# Mutational analysis of a minibinder against a ChsH2 OB-fold protein

The target was the ChsH2 C-terminal OB-fold domain-containing protein from a Chloroflexota bacterium.

Target sequence: MRRPPGQRRAIWPLRLRRTSGDRTHTEARQLMATESQAPELSYDKPLPPVLELTKPFWDGCREGILQIQFCNICDLPWFPPAEACPRCLQDDWEWRPISGHGTVWSWIRMWQKYFPGWSPDEYPYTVALIKLEEGPYMYSTLVEIEDQDVSCDLAVEVDFRKVNDEITLPVFRPART

Starting binder sequence: GAEEVYRRIMRKAEEKLQDPNLSDEDREFIRQAMEEFEEAYKEFEQTDDEEEKRQIILFVMVLLPILAYRGLGINLGQ

Predicted structure:
């Protein structure tokens, strides 16, 4: 007998209900809009700095393109961004566009505020770990799907949600047949 | 394995609770997080459901950065 997806989310992390988490990388506006009860709030709180290393990732998101680093020696992709290839330790790498396809490895709902400045209307929010088609894993959220329909290994594709003039977030939705 | 990671994190959290400079708010947060982590570990050992195991793993992966943010001092890369 298979248990319904997300049974664990009702008890997790309710025990940490002191809730004011920060939504800087997965800004919840897109998150909340797809769960029928999601807040419509803009993110006017502190955002992560756009670092020199990570700028091409964010530039790609603003253009609707998901990019990750690939080692020019090993042809190994990785995420999150790092200054050197995790296999050969060389700094001979480049950003490459990727398909934006993947699968839900797992997902949970969060009731805990992560950083100060979180809007009160942004709970609960969904955290998904996406296994990208190219191999690396990426934290994101799920949109255009109800919780009861989410399952591990669900096929998904990237979409993008603008937060402000500088930040557009990658999100994932069920892949279209 | 998972038991070694669990015991290391619990030991570091217990050591942090001995810090006399720790605020009451952070002390209570650390205590609550330790209870959640213990419960997650027990459930991980008890379940045969692969989806539940993956959800427990993701929960732990999300919880650890929150602990680092609150000044617990746990180095997740070690």
């Amino acid at each position: 007998m298979r248990r319904p997806p997300g049974q664990r989310r009702a008890i997790w992390p309710l025990r940490l209900r002191r809730t004011s988490g920060d939504r800087t990388h997965t800004e919840a506006r897109q998150l909340m809009a797809t769960e029928s009860q999601a807040p419509e709030l803009s993110y006017d709180k502190p955002l992560p700095p756009v670092l020199e290393l990570t700028k091409p990732f964010w530039d790609g998101c603003r253009e609707g393109i998901l990019q990750i680093q690939f080692c020019n020696i090993c042809d190994l992709p990785w995420f999150p961004p790092a200054e050197a290839c995790p296999r050969c330790l060389q700094d001979d790498w480049e950003w490459r566009p990727i398909s934006g396809h993947g699968t839900v490895w797992s997902w949970i709902r969060m009731w805990q505020k992560y950083f100060p400045g979180w809007s009160p209307d942004e709970y609960p929010y969904t955290v998904a770990l996406i296994k990208l088609e190219e191999g690396p894993y990426m934290y994101s959220t799920l949109v255009e799907i109800e919780d009861q329909d989410v399952s591990c290994d669900l096929a998904v594709e990237v979409d993008f949600r603008k937060v402000n003039d500088e930040i557009t977030l990658p999100v994932f939705r069920p892949a279209r047949t | 394995g998972a038991e070694e990671v669990y015991r290391r994190i619990m030991r570091k959290a217990e050591e942090k609770l001995q810090d006399p400079n720790l605020s009451d708010e952070d002390r209570e947060f650390i205590r609550q997080a330790m209870e959640e982590f213990e419960e997650a570990y027990k459930e991980f050992e008890q379940t045969d459901d692969e989806e539940e195991k993956r959800q427990i793993i993701l929960f732990v992966m999300v919880l650890l950065p929150i602990l680092a943010y609150r000044g617990l001092g746990i180095n997740l890369g070690q």

Every structure and outcome described here was predicted, and none was measured.

## 1. Mutation T47->L

The first round changed T47, a binder loop residue that only grazed target R3. The variant was predicted to bind worse, so the starting design remained the baseline. L47 found no lasting partner, and the binder shifted so that its E43 no longer packed against target R8. Leucine may have disturbed the loop without burying its own hydrophobic surface.

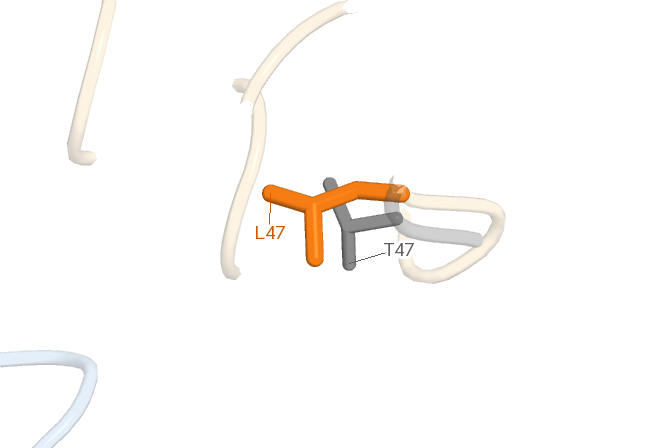
T47->L, with the old binder overlaid on the new pose, the old side chain gray and the new one orange; target residues, blue elsewhere, are too distant to appear. In every panel, a dashed line is a polar contact in that particular model; the discussion ignores those that don't recur across predictions.

## 2. Mutations E39->D, K42->I, E43->Y and E51->Q

In binder helix 2, E39 and K42 had no regular contacts, while E43 formed a salt bridge with target R8. In helix 3, E51 lay against target C152 and hydrogen-bonded to its backbone. Predicted binding was stronger, and all four mutations entered the baseline.

Y43 now packed against target W12, Q51 preserved the interactions with target C152, and D39 and I42 remained free. The aromatic pairing may have helped, as may removing a negative charge near target D153, but no single mutation could be credited.

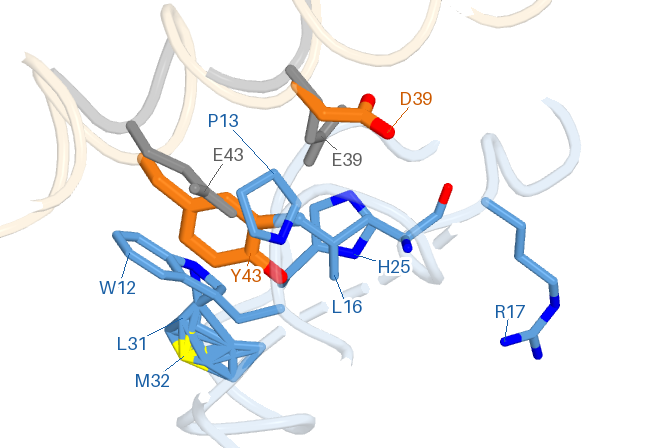
E43->Y and E39->D with target residues including W12, P13 and L16, the old binder overlaid on the new pose.

## 3. Mutation E35->D

E35, in binder helix 2, made no persistent contact with the target. Predicted binding was essentially unchanged, and the baseline stood. D35 was equally unengaged, suggesting that the length of this acidic side chain mattered little.

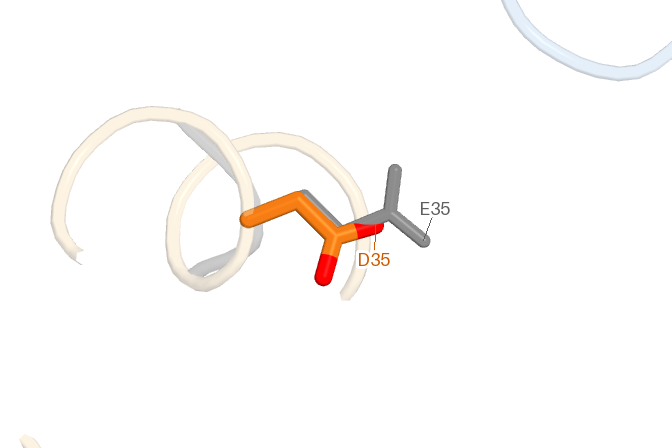
E35->D, with the old binder overlaid on the new pose and no target residue near enough to draw.

## 4. Mutation I56->V

I56, in binder helix 3, rested against target W12. The valine variant was predicted to bind about as well and was not kept. The shorter side chain lost that contact. As the binder shifted, its F29, A33 and L63 met target F115, while its I66 left target Y114, so gains may have offset losses.

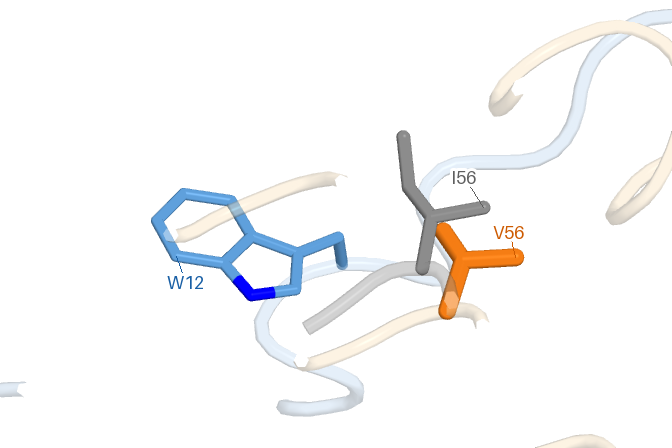
I56->V beside target W12.

## 5. Mutations E36->R, Y43->L, D49->Q and L58->V

Binder E36 in helix 2 and D49 in a loop had no stable partners, and Y43 touched target W12. L58, in helix 3, sat among target strand residues S106, W107, I108, L129 and Y139. Predicted binding was far weaker, and the set was discarded.

R36 and Q49 stayed unengaged, and L43 only brushed target W12. V58 gained target W105 but lost W107 and Y139. A short, beta-branched valine probably filled this site poorly, although its effect was not isolated.

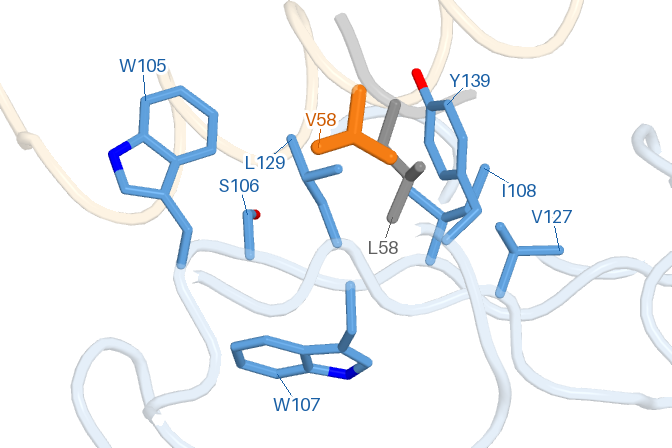
L58->V among target W105, S106, W107, I108, V127, L129 and Y139.

## 6. Mutations E52->R, R54->M, I56->R and L76->Q

R54, in binder helix 3, packed against target W105 and C152, hydrogen-bonded to the W105 backbone and formed a salt bridge with target D153. Its own backbone bonded to target S106. Binder E52 grazed target R9, I56 touched target W12, and loop residue L76 was free.

This variant was predicted to bind far worse and was rejected. It could not be placed reliably on the target, leaving its contacts unknown. One plausible cause was methionine's inability to reproduce the polar interactions of the arginine side chain.

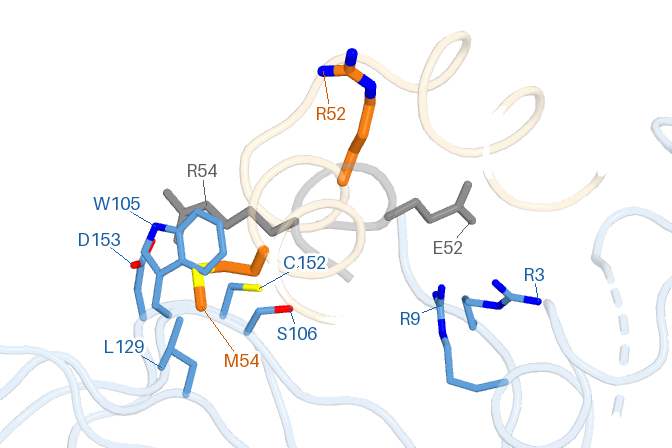
R54->M and E52->R overlaid on the earlier pose, with target residues including R9, W105, C152 and D153.

## 7. Mutation E36->D

Binder E36 lacked a consistent partner on the target. Shortening it left predicted binding about level, and the baseline was retained. D36 packed against target I11 and hydrogen-bonded to target Y114, while binder D39 reached target W12. These added contacts did not explain the neutral result.

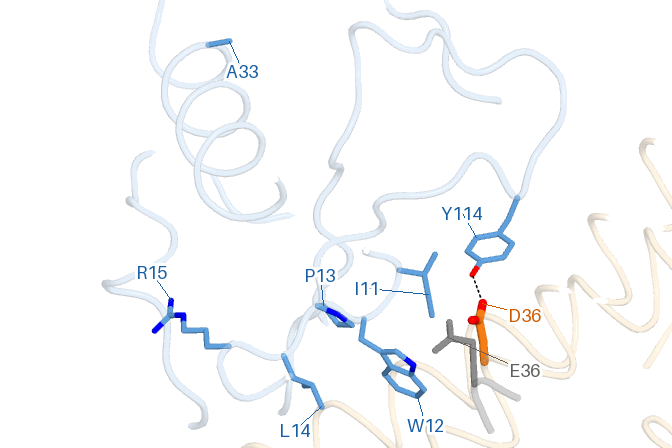
E36->D with target residues including I11, W12 and Y114.

## 8. Mutation L58->M

Binder L58 occupied the site formed by target S106, W107, I108, L129 and Y139. With methionine there, predicted binding was weaker, so leucine stayed. M58 kept all those neighbours and added target V127 and A128, but binder F59 lost target I108. The longer, more flexible chain may have fitted less snugly and displaced adjacent packing.

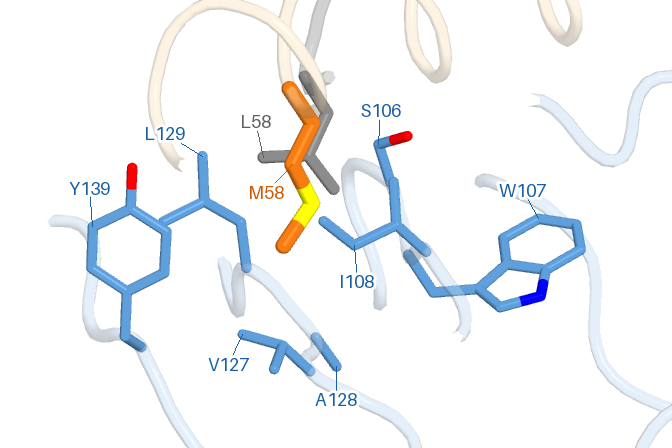
L58->M with target residues including I108, V127, L129 and Y139, the old binder overlaid on the new pose.

## 9. Mutations Y43->H, R54->V, L63->I and L76->M

Binder Y43 touched target W12, and R54 engaged target W105, S106, C152 and D153. L63 in helix 3 lay against target Y114, whereas L76 had no partner. The combination was predicted to bind far worse and was dropped.

The binder adopted a different pose, with H43 and I63 disengaged and V54 against target P46. M76 met target I108 and bonded through its backbone to target Y114. Losing the arginine may have released the original orientation, though the other mutations could have contributed.

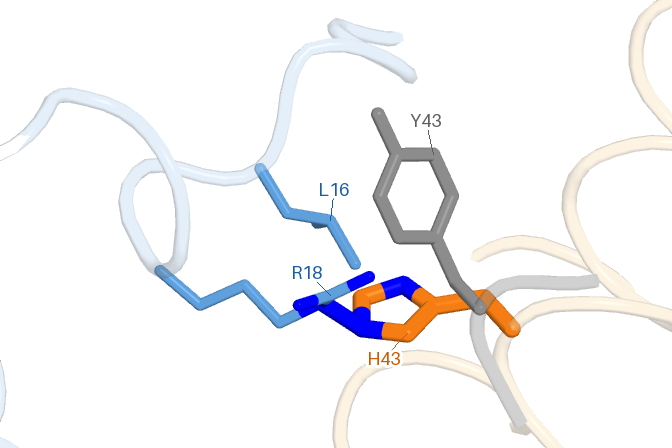
Y43->H with target L16 and R18, the old binder overlaid on the new pose.

## 10. Mutations Y43->R, D49->E, R54->Q and I56->M

Binder Y43 and I56 both contacted target W12, D49 was free, and R54 linked target W105, S106, C152 and D153. Predicted binding was much weaker, leaving the baseline in place. No dependable arrangement of the complex emerged. Glutamine can donate hydrogen bonds but lacks arginine's charge and reach, which again implicated position 54 without isolating it.

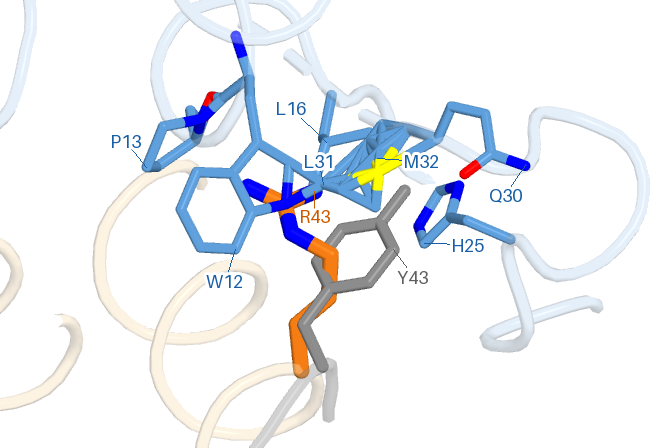
Y43->R overlaid on the earlier pose, with target residues including W12, P13 and L16.

## 11. Mutations I56->L, F59->R, I66->A and Y69->N

Along binder helix 3, I56 touched target W12, F59 touched target L14 and I108, and I66 touched target Y114 and F115. Y69 had no regular contact. The variant was predicted to bind much like the baseline and was not adopted.

R59 kept target I108 and hydrogen-bonded to the backbone of target R109. A66 retained target Y114 and N69 reached target P116, but neither L56 nor Y43 held target W12. The new interactions may have compensated for reduced hydrophobic packing.

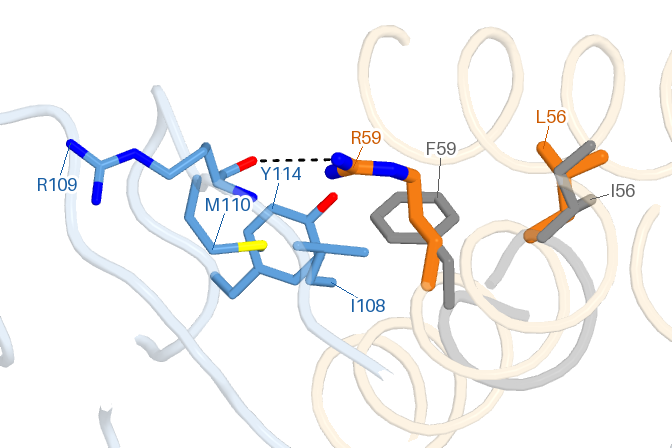
F59->R and I56->L with target I108, R109, M110 and Y114, the old binder overlaid on the new pose.

## 12. Mutations Q32->Y, Q46->Y, E52->W and L58->M

In binder helix 2, Q32 skimmed target Q112 and Q46 was free. E52 grazed target R9, and L58 filled its site on the target strands. Far weaker binding was predicted, and none of the mutations was kept.

Y32 reached target Y114, Y46 met target P5, and W52 brushed target L16. M58 behaved as in round 8, with binder F59 again losing target I108; binder L63 also lost target Y114. Methionine probably explained part of the decline, but its larger size suggested a further cost from the added aromatics.

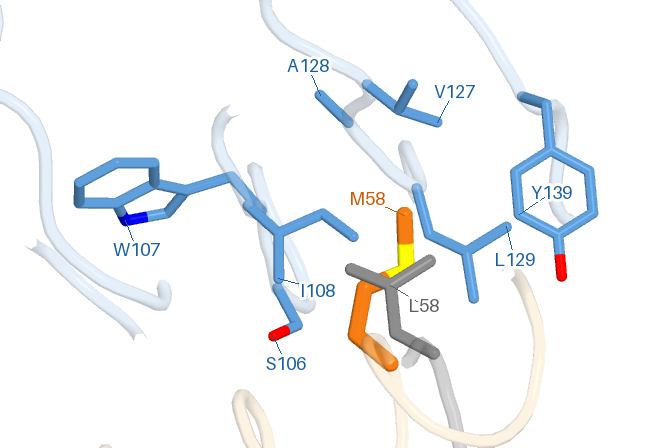
L58->M among target S106, W107, I108, V127, A128, L129 and Y139.

## 13. Mutations R7->K, E36->D, Y43->M and Q46->S

Binder R7, in helix 1, had no lasting contact, nor did E36 or Q46, while Y43 lay against target W12. Predicted binding scarcely moved, and the baseline held. K7 remained free, D36 hydrogen-bonded to target Y114, and S46 grazed target R8. M43 packed against target R8 and W12, suggesting that a flexible nonpolar chain could stand in for the ring.

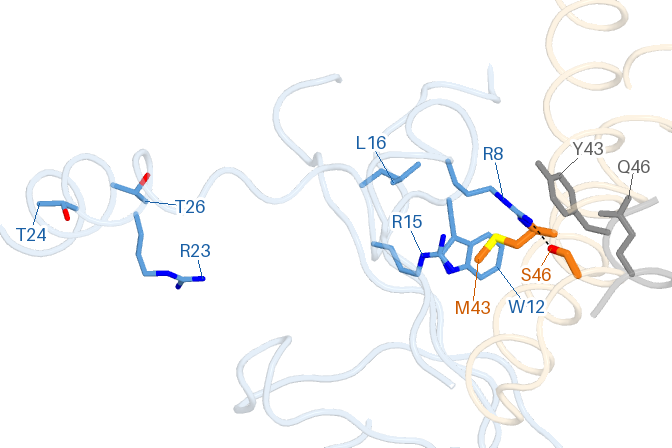
Y43->M and Q46->S with target residues including R8, W12 and L16.

## 14. Mutation Q55->R

Q55, in binder helix 3, packed against target W107 and hydrogen-bonded to its backbone, while its own backbone bonded to target S106. The arginine variant was predicted to bind comparably and was not carried forward. R55 preserved these interactions and added target W12. Either long hydrogen-bond donor apparently suited the strand.

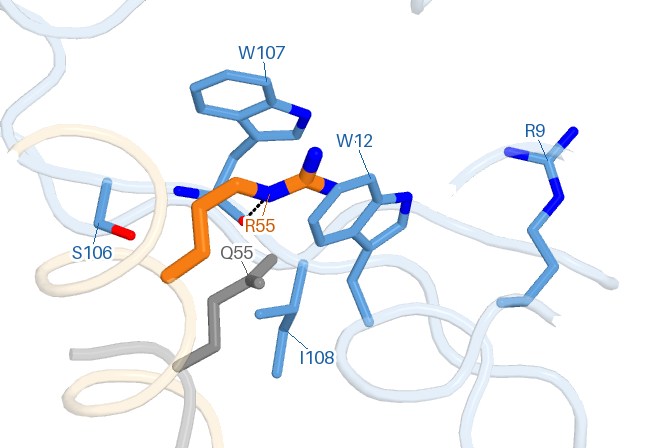
Q55->R with target R9, W12, S106, W107 and I108.

## 15. Mutation I42->E

I42, in binder helix 2, had no sustained contact with the target. Glutamate made no appreciable difference to predicted binding, so isoleucine remained. E42 was also unengaged, which probably explained why nonpolar and charged side chains served equally well.

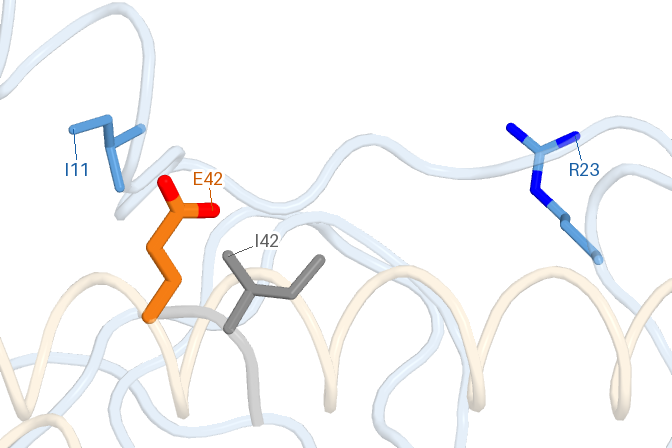
I42->E with target I11 and R23.

## 16. Mutation L58->W

Binder L58 nestled against target S106, W107, I108, L129 and Y139. The tryptophan variant was predicted to bind far worse and was set aside. W58 kept those contacts, added target V127 and A128, and hydrogen-bonded to the V127 backbone. Contacts alone did not account for the loss; the bulky indole may have crowded a site better matched to leucine.

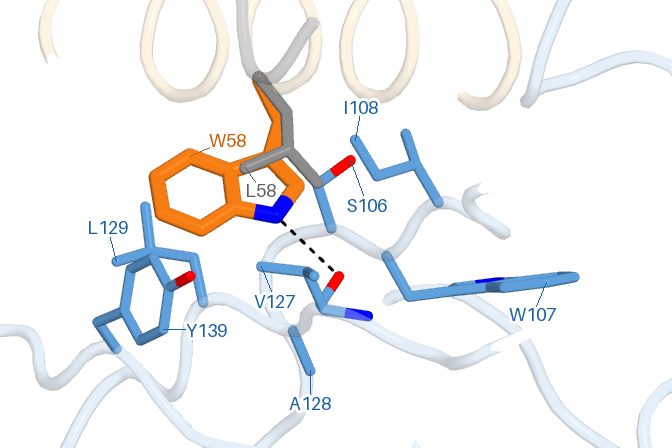
L58->W among target S106, W107, I108, V127, A128, L129 and Y139.

## 17. Mutation Q78->K

Q78, at the binder's C terminus, had no stable partner. Predicted binding stayed about the same, as did the choice of baseline. Although binder I56 gained target L14 in a shifted pose, K78 remained free, so its charge presumably had little to act on.

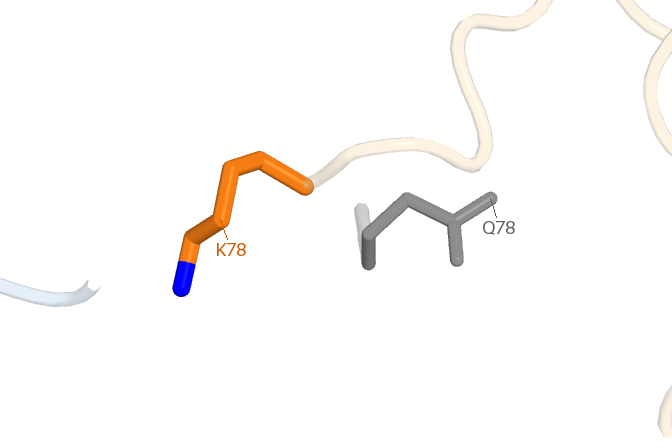
Q78->K, with the old binder overlaid on the new pose and no target residue within drawing range.

## 18. Mutation P65->L

P65 lay within binder helix 3 without consistently touching the target. With leucine in its place, the design was predicted to bind better and became the baseline. L65 packed against target Y139. Binder Q55 also gained target I108, V62 gained target V127, and Y69 gained target P46. Proline lacks the amide hydrogen needed for regular helical bonding, so leucine may have both steadied the helix and extended its hydrophobic face.

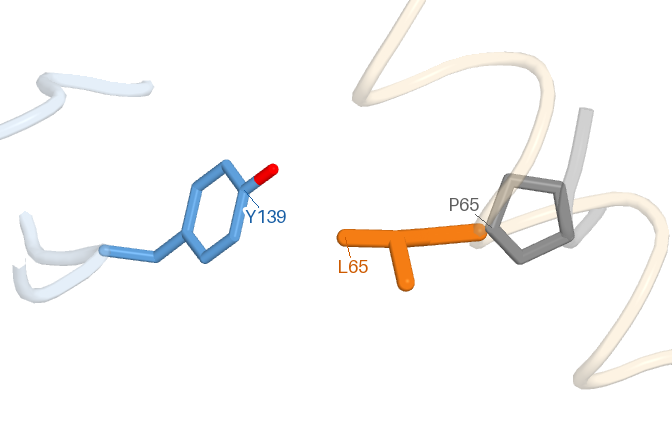
P65->L beside target Y139.

## The resulting design and the target's preferences

The best design came from round 18 and carried E39->D, K42->I, E43->Y, E51->Q and P65->L. It was predicted to bind far better than the start, with a confidently modelled interface.

Final binder sequence: GAEEVYRRIMRKAEEKLQDPNLSDEDREFIRQAMEEFEDAYIYFEQTDDEQEKRQIILFVMVLLLILAYRGLGINLGQ

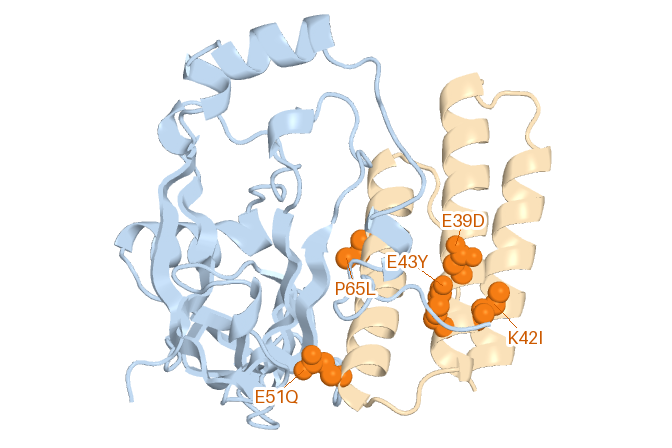
The final complex, with the target pale blue, the binder pale orange and side chains that differ from the start as orange spheres.

The predictions favored an interface carried by binder helix 3, with a polar end that bonded to the target's backbone. Binder Q51 engaged target C152, glutamine or arginine at position 55 engaged target W107, and R54 joined target W105 to acidic D153. Every variant lacking R54 had far weaker predicted binding, although each carried other mutations too.

Further along the helix, the predictions favored nonpolar side chains of suitable shape. Leucine was preferred at position 58, against target I108, L129 and Y139, and over proline at position 65, beside target Y139. Binder I57, F59 and V62 completed the packing on the strands, while L63, I66, Y69 and R70 covered the target loop from Y114 to P116. Binder positions 35, 42 and 78 tolerated the substitutions tried, and packing against target W12 appeared dispensable.

The modelling argued against removing R54, leaving proline at position 65, or replacing L58 with methionine, tryptophan or, less certainly, valine. At position 58 especially, fit appeared to matter more than touching additional target residues.